# A nanobody interface on a bacterial flavin reductase-like protein

## The site and the starting interface

Exposed backbone and charged side chains pose a chemical problem for a binder: both are well solvated, so burying them pays only if suitable partners replace the displaced water. This site on a bacterial flavin reductase-like domain-containing protein presented both, where the end of a helix met neighbouring strands.

Target sequence: MQRKGNYSEAILTKYPEQVVIAMAKDASGKPNPITLGWTMITSGTPPMMAISVGRTRHSLEAIRGAGEFVIAFPSEDMADEALFYGTKSGRDMDKLKEFGAETVPAEKIDCVLLANAVANFECVLRAELTTGDHVIFAGEIVASHVNAQGKRRLYTLGSGYKMGGVSAKDE

Starting nanobody (VHH) sequence: QVQLVESGGGLVQAEGSLRLSCLVSGDDIDDATVGWYRQAPGKQREFVARILPGGNPHYADSVRGRFTISKDNSKKTLYLQMGSLQPEDTAVYYCRLHNRESYWGQGTQVTVSS

Co-folded model of the target and the binder:
Amino acid sequence: MQRKGNYSEAILTKYPEQVVIAMAKDASGKPNPITLGWTMITSGTPPMMAISVGRTRHSLEAIRGAGEFVIAFPSEDMADEALFYGTKSGRDMDKLKEFGAETVPAEKIDCVLLANAVANFECVLRAELTTGDHVIFAGEIVASHVNAQGKRRLYTLGSGYKMGGVSAKDE
Amino acid sequence: QVQLVESGGGLVQAEGSLRLSCLVSGDDIDDATVGWYRQAPGKQREFVARILPGGNPHYADSVRGRFTISKDNSKKTLYLQMGSLQPEDTAVYYCRLHNRESYWGQGTQVTVSS
């Protein structure tokens, strides 16, 4: 049975939600990470993935300026790192250096990969769409990287930045 | 082999106009992301304008309203119409073709005198 509710009540049922870290070099040449939950696979052929970025964020201008970006799937070990990238602005600091992130150079695009992530996807910007207070950026995946260790992915489990892993049924 | 050749640069007075061209050989530009970047002396290369697949143009804030990007797919040519030029627009302008790889032209100098 359904009852009428408001948006704020209903949207809280979205958890657990995916977490990604999107990275692009900004105008100063430094890689700028942002933690996002608003992401989706948008194509299989070619493989494409999209992210939705707030219009006032430093990361929006970095992605537009570079025309390319990395999407990383953070591992469950990376909750503090993900929180840092999601709540601090790259306008005022080099967030990767400030956190002490372990990075390696990307293969195809001018950016970095997060060494401790479950996976990194190198994306070339192919489409963007303004949707209210956000811009959706869709990128074609031109290189993919998977952690050699069997790391499990980080999720947002509830409001207030409650982050962790999830288990399959009968685990 | 993909090659990009810019042309149309030169010396122009402040408030003047200039049109840059970029001829692409060795690939089509229909489904690629194409754009213009610039680098002033002592500065990092910065984004100016791009056209995404499907034809949507995007501009850096510093040039929005003054510059217009366009392309002709049949001629494999990318254009940048620059109006209301200021000394701060002085730079080497590079075109970029971004398919699965990034390809750059050698650049064309634009100099805006005060």
């Amino acid at each position: 049975m359904q009852r009428k509710g408001n948006y704020s009540e209903a949207i809280l049922t979205k958890y657990p939600e995916q977490v990604v870290i999107a990275m692009a070099k900004d105008a100063s040449g430094k890689p700028n990470p942002i933690t996002l939950g608003w992401t989706m696979i948008t194509s299989g052929t070619p493989p494409m993935m999209a992210i939705s970025v707030g219009r006032t964020r430093h990361s929006l201008e970095a992605i537009r300026g570079a025309g390319e970006f990395v999407i990383a799937f953070p591992s469950e070990d990376m909750a503090d790192e993900a929180l840092f990238y999601g709540t601090k602005s790259g306008r005022d600091m080099d967030k990767l250096k400030e956190f002490g992130a372990e990075t390696v150079p990307a293969e195809k695009i001018d950016c970095v990969l997060l060494a401790n992530a479950v996976a990194n996807f190198e994306c070339v910007l192919r489409a963007e769409l303004t949707t209210g207070d956000h811009v959706i950026f869709a990128g074609e995946i031109v290189a993919s990287h998977v952690n050699a260790q069997g790391k499990r992915r980080l999720y947002t489990l509830g409001s207030g930045y409650k982050m962790g892993g999830v288990s399959a049924k009968d685990e | 082999q993909v090659q990009l050749v810019e042309s149309g640069g030169g010396l122009v007075q402040a408030e003047g106009s200039l049109r840059l061209s970029c001829l692409v050989s060795g690939d089509d530009i229909d489904d690629a992301t194409v754009g213009w970047y610039r680098q002033a002396p002592g500065k990092q290369r910065e984004f100016v304008a791009r056209i995404l697949p499907g034809g949507n143009p995007h501009y850096a804030d510093s040039v929005r309203g003054r510059f217009t990007i366009s392309k002709d797919n049949s001629k494999k040519t990318l254009y940048l119409q620059m109006g209301s030029l200021q000394p701060e627009d002085t730079a080497v302008y590079y075109c970029r073709l971004h398919n699965r790889e990034s390809y750059w032209g050698q650049g064309t100098q634009v100099t805006v005198s005060s």

All structures and binding changes were computational predictions, untested by experiment. Numbering is sequential along each chain, with no antibody scheme, and residues belong to the binder unless marked as the target's. Each round modified the running best, which was replaced only by a variant predicted to bind better.

## Arginines of CDR2 and CDR3

Round 1 combined Arg50→Glu and Leu52→Tyr in CDR2 with Arg96→His in CDR3. Arg50 had hydrogen-bonded to the backbone of target Arg64, and Leu52 had rested on target Leu125, Arg126 and Ala127. Arg96 had bonded to the backbone of target Ala66 and formed a salt bridge with target Glu68. The predicted verdict was a large loss. No reliable pose emerged, possibly because the helix end had lost its arginine hydrogen-bond donors.

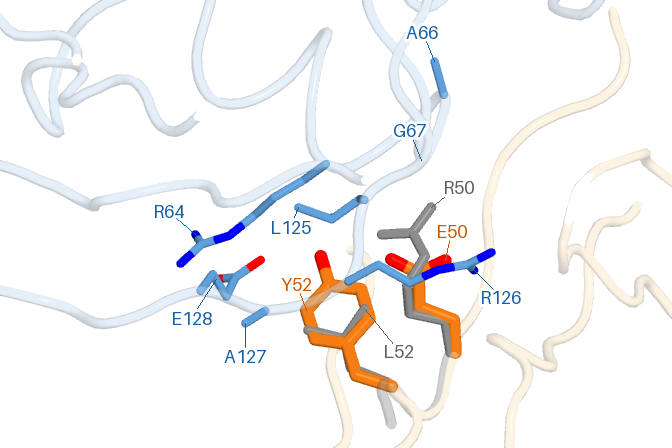
Arg50→Glu and Leu52→Tyr overlaid on the earlier pose near target Arg64 and Leu125 to Glu128, with old side chains gray, new ones orange and target residues blue. Each close-up shows one of several predicted models, with close polar atoms joined by dashes; some don't hold up in repeat predictions, and the text doesn't count them.

Round 2 introduced Arg50→Ser, Arg96→Tyr and Arg100→Ile. The first two arginines had held the helix end, while Arg100 had paired with target Glu140 and engaged target Val142 through packing and a backbone hydrogen bond. The combination was likely a major setback. The variant could not be placed with confidence, leaving each substitution's share unresolved.

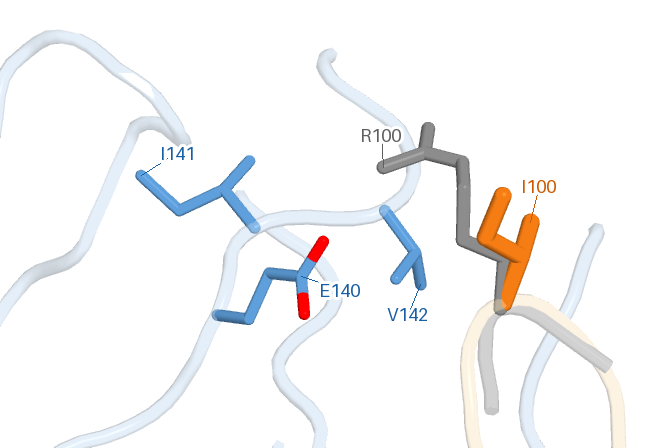
Arg100→Ile overlaid on the earlier pose beside target Glu140, Ile141 and Val142.

## Around target Arg126

Round 3 paired Ala32→Trp in CDR1 with Pro53→Glu in CDR2. Ala32 had grazed target Arg126, and Pro53 had packed against it. Set against the running best, the variant's predicted binding was far inferior. No dependable complex was obtained; the bulky indole or the loss of proline's rigidity may have disturbed the loops.

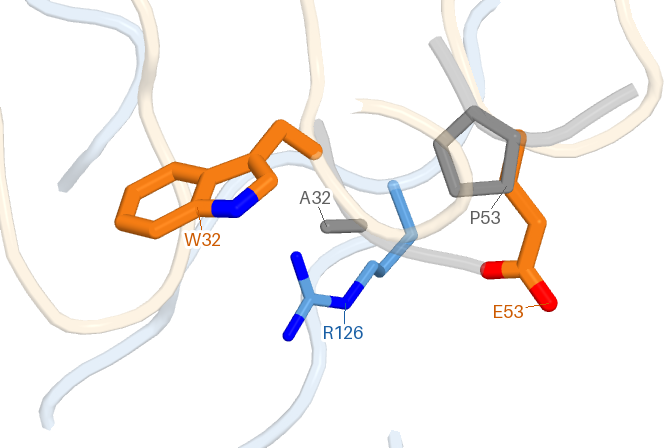
Pro53→Glu and Ala32→Trp beside target Arg126.

Round 4 made Leu52→Phe and Arg100→Gly, altering the leucine on target Leu125 to Ala127 and the arginine at target Glu140 and Val142. Computed affinity came out ahead, and the variant became the running best. Phe52 extended the packing to target Glu128, whereas Gly100 only skimmed the surface. In the framework, Gln44 gained packing on target Ala27 and Phe47 shifted from target Gly65 to target Arg64, while Tyr37 and Asn99 lost hydrogen bonds to target Ala66 and Arg126, respectively. Broader coverage by the ring plausibly outweighed the lost polar contacts, although neither substitution was tested alone.

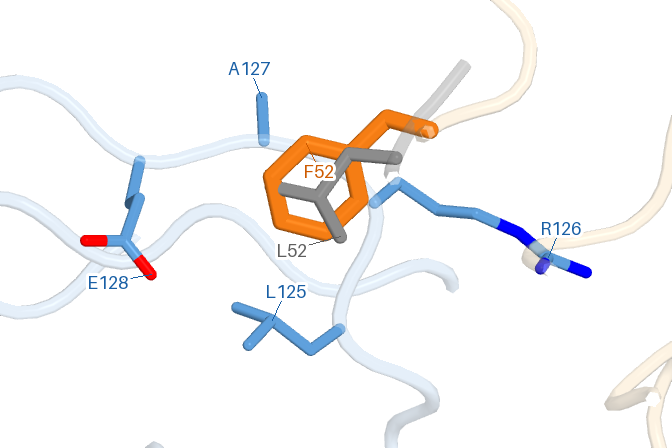
Leu52→Phe against target Leu125 to Glu128.

Round 5 tested Thr33→Arg and Pro53→Asp. Thr33, in CDR1, had hydrogen-bonded to the backbone of target Leu125 and to target Arg126, on which Pro53 lay. Afterwards, the nanobody likely bound far more loosely. Its position was uncertain, but a long cation replacing threonine could have crowded the strand and repelled target Arg126.

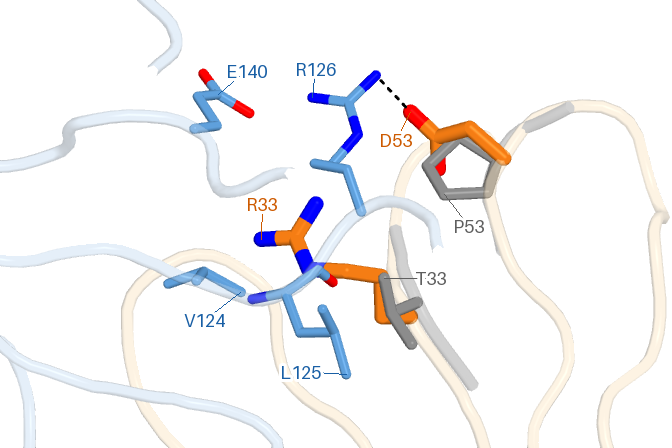
Thr33→Arg and Pro53→Asp near target Val124, Leu125, Arg126 and Glu140.

## Between target Lys108 and Glu128

Round 6 brought in Asn56→Glu in CDR2 and Glu101→Leu in CDR3. Asn56 had made no persistent contact, and Glu101, initially salt-bridged to target Lys108, by now only brushed it. The pair likely favored complex formation and was carried forward. Leu101 packed against target Lys108, and Glu56 lightly touched target Glu128. Lysine's aliphatic stem may have offered more than a loose, solvent-exposed charge pair had.

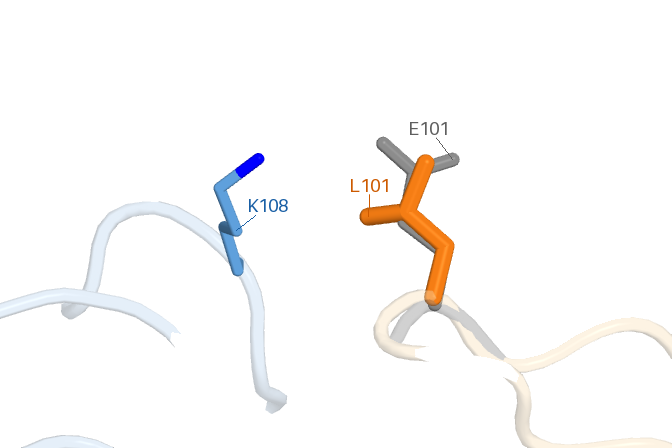
Glu101→Leu beside target Lys108.

Round 7 applied Pro53→Asp, His58→Asn and Leu101→Tyr to residues that had packed against target Arg126, Glu128 and Lys108, respectively. The computed verdict was a heavy loss. Asp53 added a salt bridge to target Arg126, Asn58 hydrogen-bonded to target Glu128, and Tyr101 kept the lysine contact. However, Thr33 and His98 lost backbone-mediated bonds with the target strand, and Phe52 no longer reached target Glu128, suggesting that the new pairings came with poorer seating.

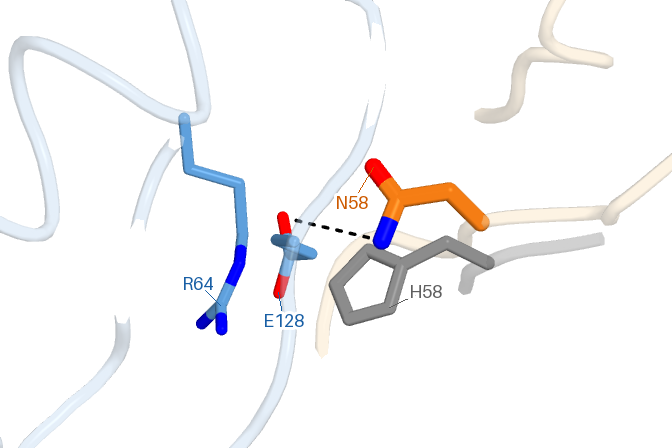
His58→Asn near target Arg64 and Glu128.

Round 8 joined Arg50→Ser with Asn99→Met. Arg50 had bonded to the backbone of target Arg64, while Asn99 had scarcely met target Arg126. This was likely a severe setback. No credible pose resulted, perhaps because serine was too short to reach the helix.

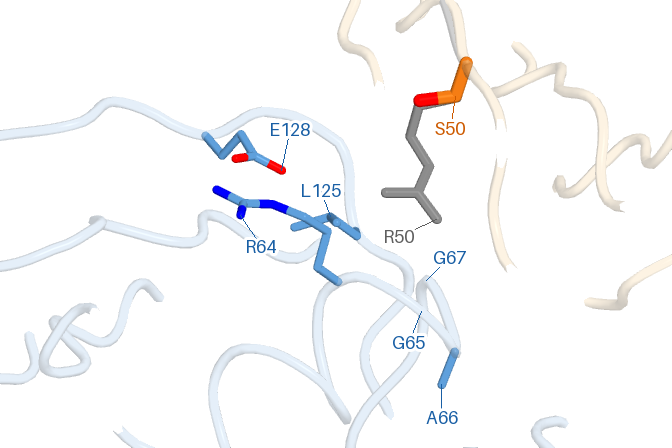
Arg50→Ser overlaid on the earlier pose near target Arg64 to Gly67.

Round 9 comprised His58→Ser, His98→Gln and Asn99→Gly. His58 had leaned on target Glu128, and Asn99 had grazed target Arg126. His98 had hydrogen-bonded to target Glu68, packed against it and target Val124, and bonded through its own backbone to target Arg126. Modelled binding was superior to that of the running best, and all three substitutions were retained. Ser58 hydrogen-bonded to target Glu128. Gln98 exchanged target Glu68 for the backbone of target Gly67 while keeping its other partners, and the Gly99 backbone bonded to target Arg126. Glycine's conformational freedom may have helped align that bond, but the gain belonged to the set.

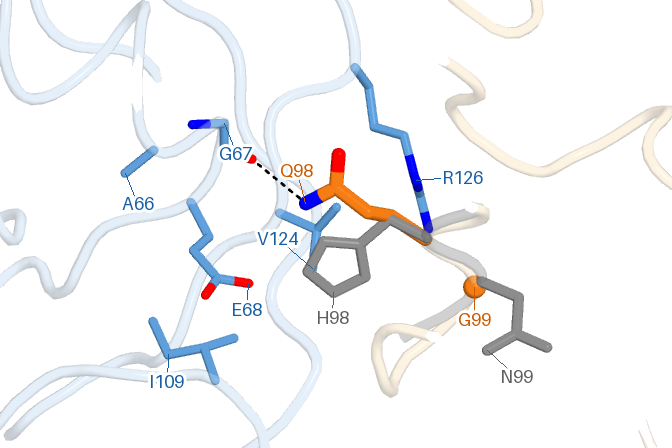
His98→Gln and Asn99→Gly near target Gly67, Glu68, Val124 and Arg126.

Round 10 examined Ser58→Arg, Gly99→Asp and Leu101→Trp, at positions engaging target Glu128, Arg126 and Lys108, respectively. Predicted affinity came out behind the running best. Arg58 gained a salt bridge, packing and a backbone bond with target Glu128, Trp101 stayed on the lysine, and Gln98 reached target Glu68. Yet Asp99 lacked glycine's backbone bond and Phe47 left target Arg64, losses that may have outweighed those additions.

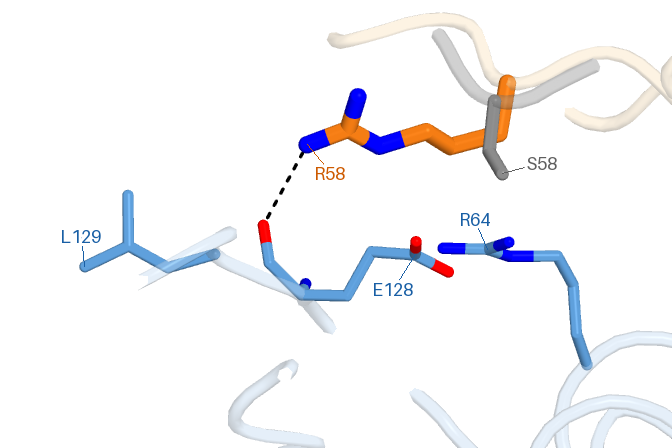
Ser58→Arg near target Arg64, Glu128 and Leu129.

## The strand surface under CDR2 and CDR3

Round 11 combined Arg50→Asn, Phe52→Met and Gln98→Tyr. Arg50 had linked target Arg64 and Leu125, Phe52 had covered target Leu125 to Glu128, and Gln98 had contacted target Gly67, Val124 and Arg126. The set likely disfavored complex formation strongly. Without a trustworthy pose, the cause could not be localized.

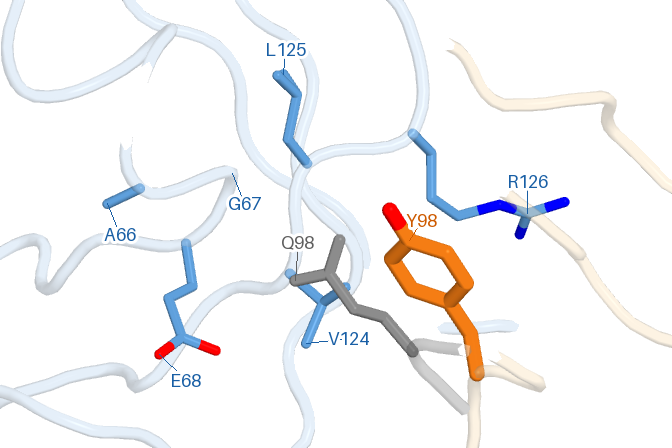
Gln98→Tyr between target Ala66 to Glu68 and Val124 to Arg126.

Round 12 made Phe52→Val and Ser58→Asp, replacing the ring on the strand and the hydroxyl bonded to target Glu128. The predicted verdict was a large loss. The binding geometry was unresolved; valine probably covered less surface, and aspartate may have been repelled by the glutamate.

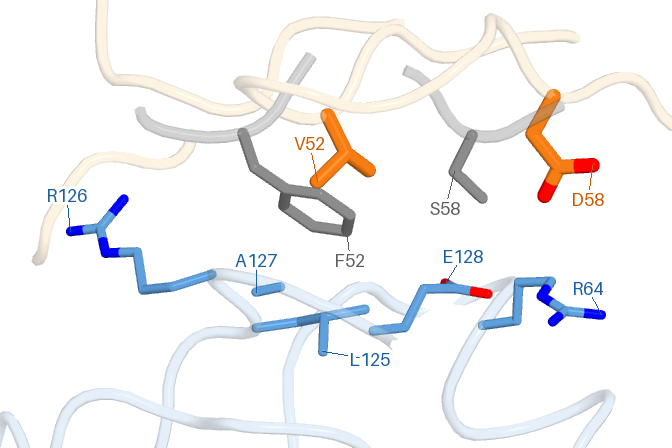
Phe52→Val and Ser58→Asp near target Arg64 and Leu125 to Glu128.

Round 13 paired Phe52→Leu with Gly100→Asp. Phe52 had spanned the strand, while Gly100 had lightly touched target Lys108, Ile109, Val124 and Val142. The pair was likely a setback. Leu52 fell short of target Glu128, Ser58 lost its bond there, and Phe47 lost target Arg64. Asp100 formed a salt bridge with target Lys108 but approached target Glu140, so repulsion may have compounded the reduced packing.

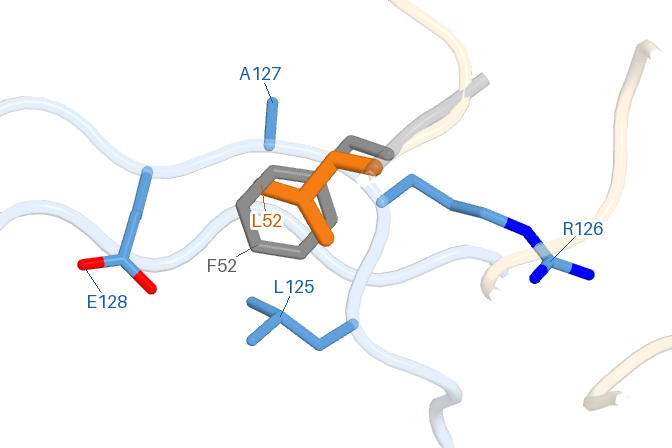
Phe52→Leu against target Leu125 to Glu128.

Round 14 introduced Gly99→His and Gly100→Arg. The Gly99 backbone had bonded to target Arg126, and Gly100 had made only glancing contacts. Computed binding was essentially indistinguishable from that of the running best, which stayed unchanged. His99 preserved the backbone bond, showing that it did not require glycine, and Arg100 recovered its contacts with target Glu140 and Val142. Desolvating and ordering the arginine may have cost what those contacts returned.

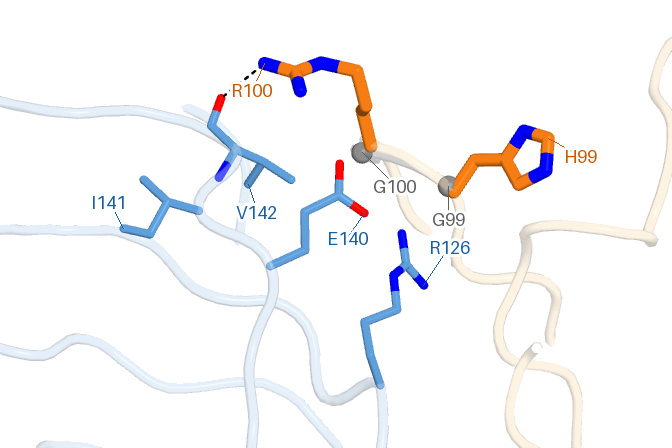
Gly100→Arg and Gly99→His near target Arg126 and Glu140 to Val142.

## The helix end and adjoining strands

Round 15 tested Arg96→Ser and Leu101→Phe. Arg96 had engaged target Ala66 and Glu68, and Leu101 had lain against target Lys108. After these substitutions, the nanobody likely bound much more loosely. Phe101 maintained the packing, but Ser96 made no lasting contact, and Gln98 lost target Gly67 and Val124. The arginine may therefore also have helped position CDR3.

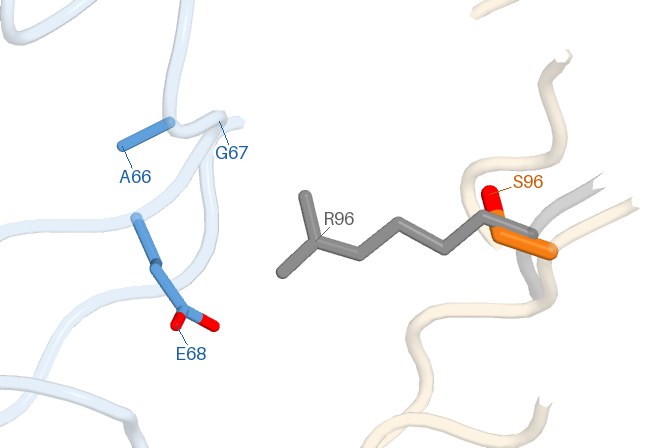
Arg96→Ser beside target Ala66, Gly67 and Glu68.

Round 16 restored starting residues through Phe52→Leu and Ser58→His, where both ring and hydroxyl had reached target Glu128. The reversions likely disfavored complex formation. Leu52 covered only target Leu125 to Ala127, His58 replaced the hydrogen bond with packing, and Phe47 lost target Arg64. As in round 13, reduced strand coverage was a plausible cause.

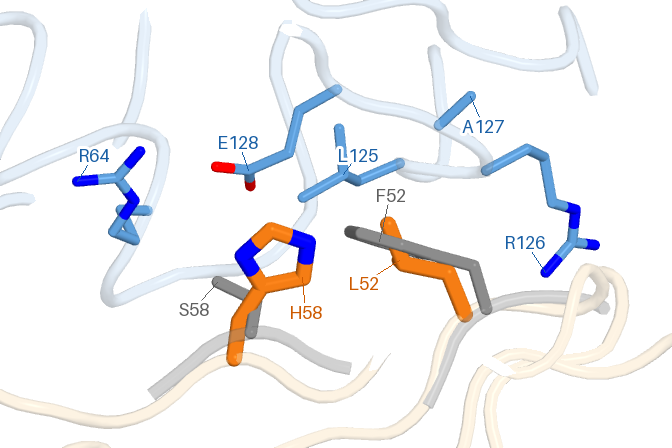
Phe52→Leu and Ser58→His near target Arg64 and Leu125 to Glu128.

Round 17 applied Arg50→Val and Phe52→His to the arginine bridging target Arg64 and Leu125 and the ring covering the strand. Modelled affinity came out far behind. No convincing pose was found; valine's side chain could not donate a hydrogen bond, and histidine's smaller, polar ring may have packed poorly.

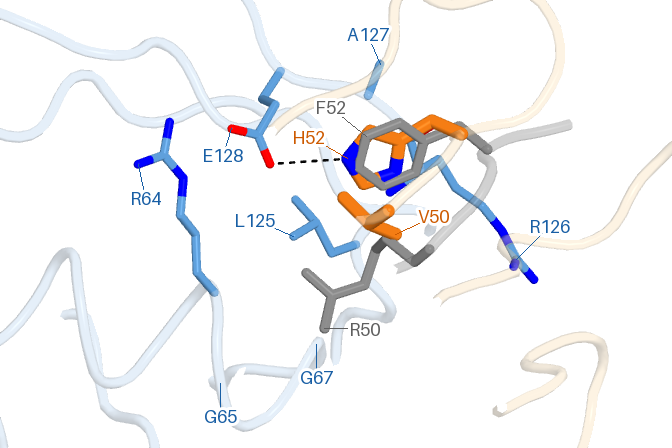
Phe52→His and Arg50→Val near target Arg64, Gly65 and Leu125 to Glu128.

Round 18 combined Arg96→Tyr and Gly99→Asn. Arg96 had held target Ala66 and Glu68, and the Gly99 backbone had bonded to target Arg126. Afterwards, the nanobody likely bound far more weakly. Neither new residue kept a stable contact, and Thr33 and Pro53 lost their hold on the strand. Asp31 gained a backbone bond to target Arg126, while Ser58 bonded to target Arg64 and packed against target Glu128, suggesting that the nanobody had shifted.

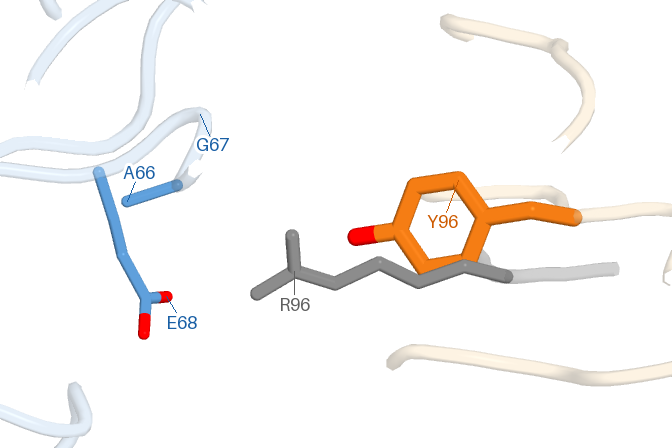
Arg96→Tyr beside target Ala66, Gly67 and Glu68.

## The whole interface

The overall best was the round 9 design, predicted to bind far better than the start. It carried Leu52→Phe, Asn56→Glu, His58→Ser, His98→Gln, Asn99→Gly, Arg100→Gly and Glu101→Leu.

Final sequence: QVQLVESGGGLVQAEGSLRLSCLVSGDDIDDATVGWYRQAPGKQREFVARIFPGGEPSYADSVRGRFTISKDNSKKTLYLQMGSLQPEDTAVYYCRLQGGLSYWGQGTQVTVSS

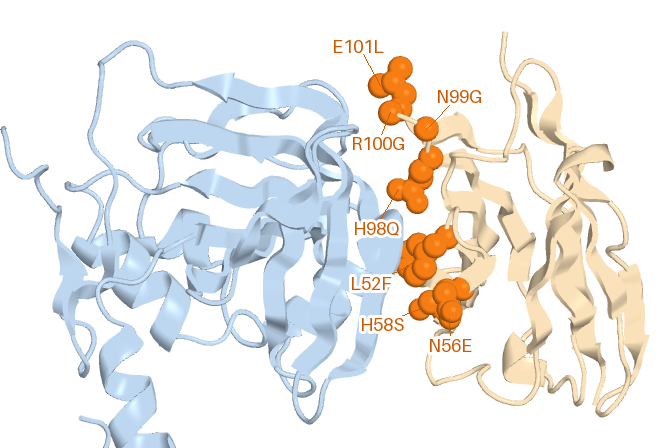
The final complex, with the target pale blue, the nanobody pale orange and side chains that differ from the start as orange spheres.

The predictions favored long, cationic donors at the helix end: Arg50 for the backbone of target Arg64, and Arg96 for target Ala66 and Glu68. Every variant replacing either fared far worse, although always alongside other substitutions. Framework Tyr37 and Phe47 supported the same region. Along the strand, the predictions favored a small hydrogen-bonding Thr33, a nonpolar aromatic Phe52 and a rigid Pro53. They also favored neutral polar side chains at Ser58 and Gln98, backbone at positions 98 and 99 placed to meet target Arg126, and an aliphatic Leu101 against target Lys108. Position 100 appeared to need no side chain.

The predictions argued against combinations that removed Arg50 or Arg96, shrank Phe52 or placed an acid at position 53, and against salt bridges gained at the expense of packing and backbone hydrogen bonds.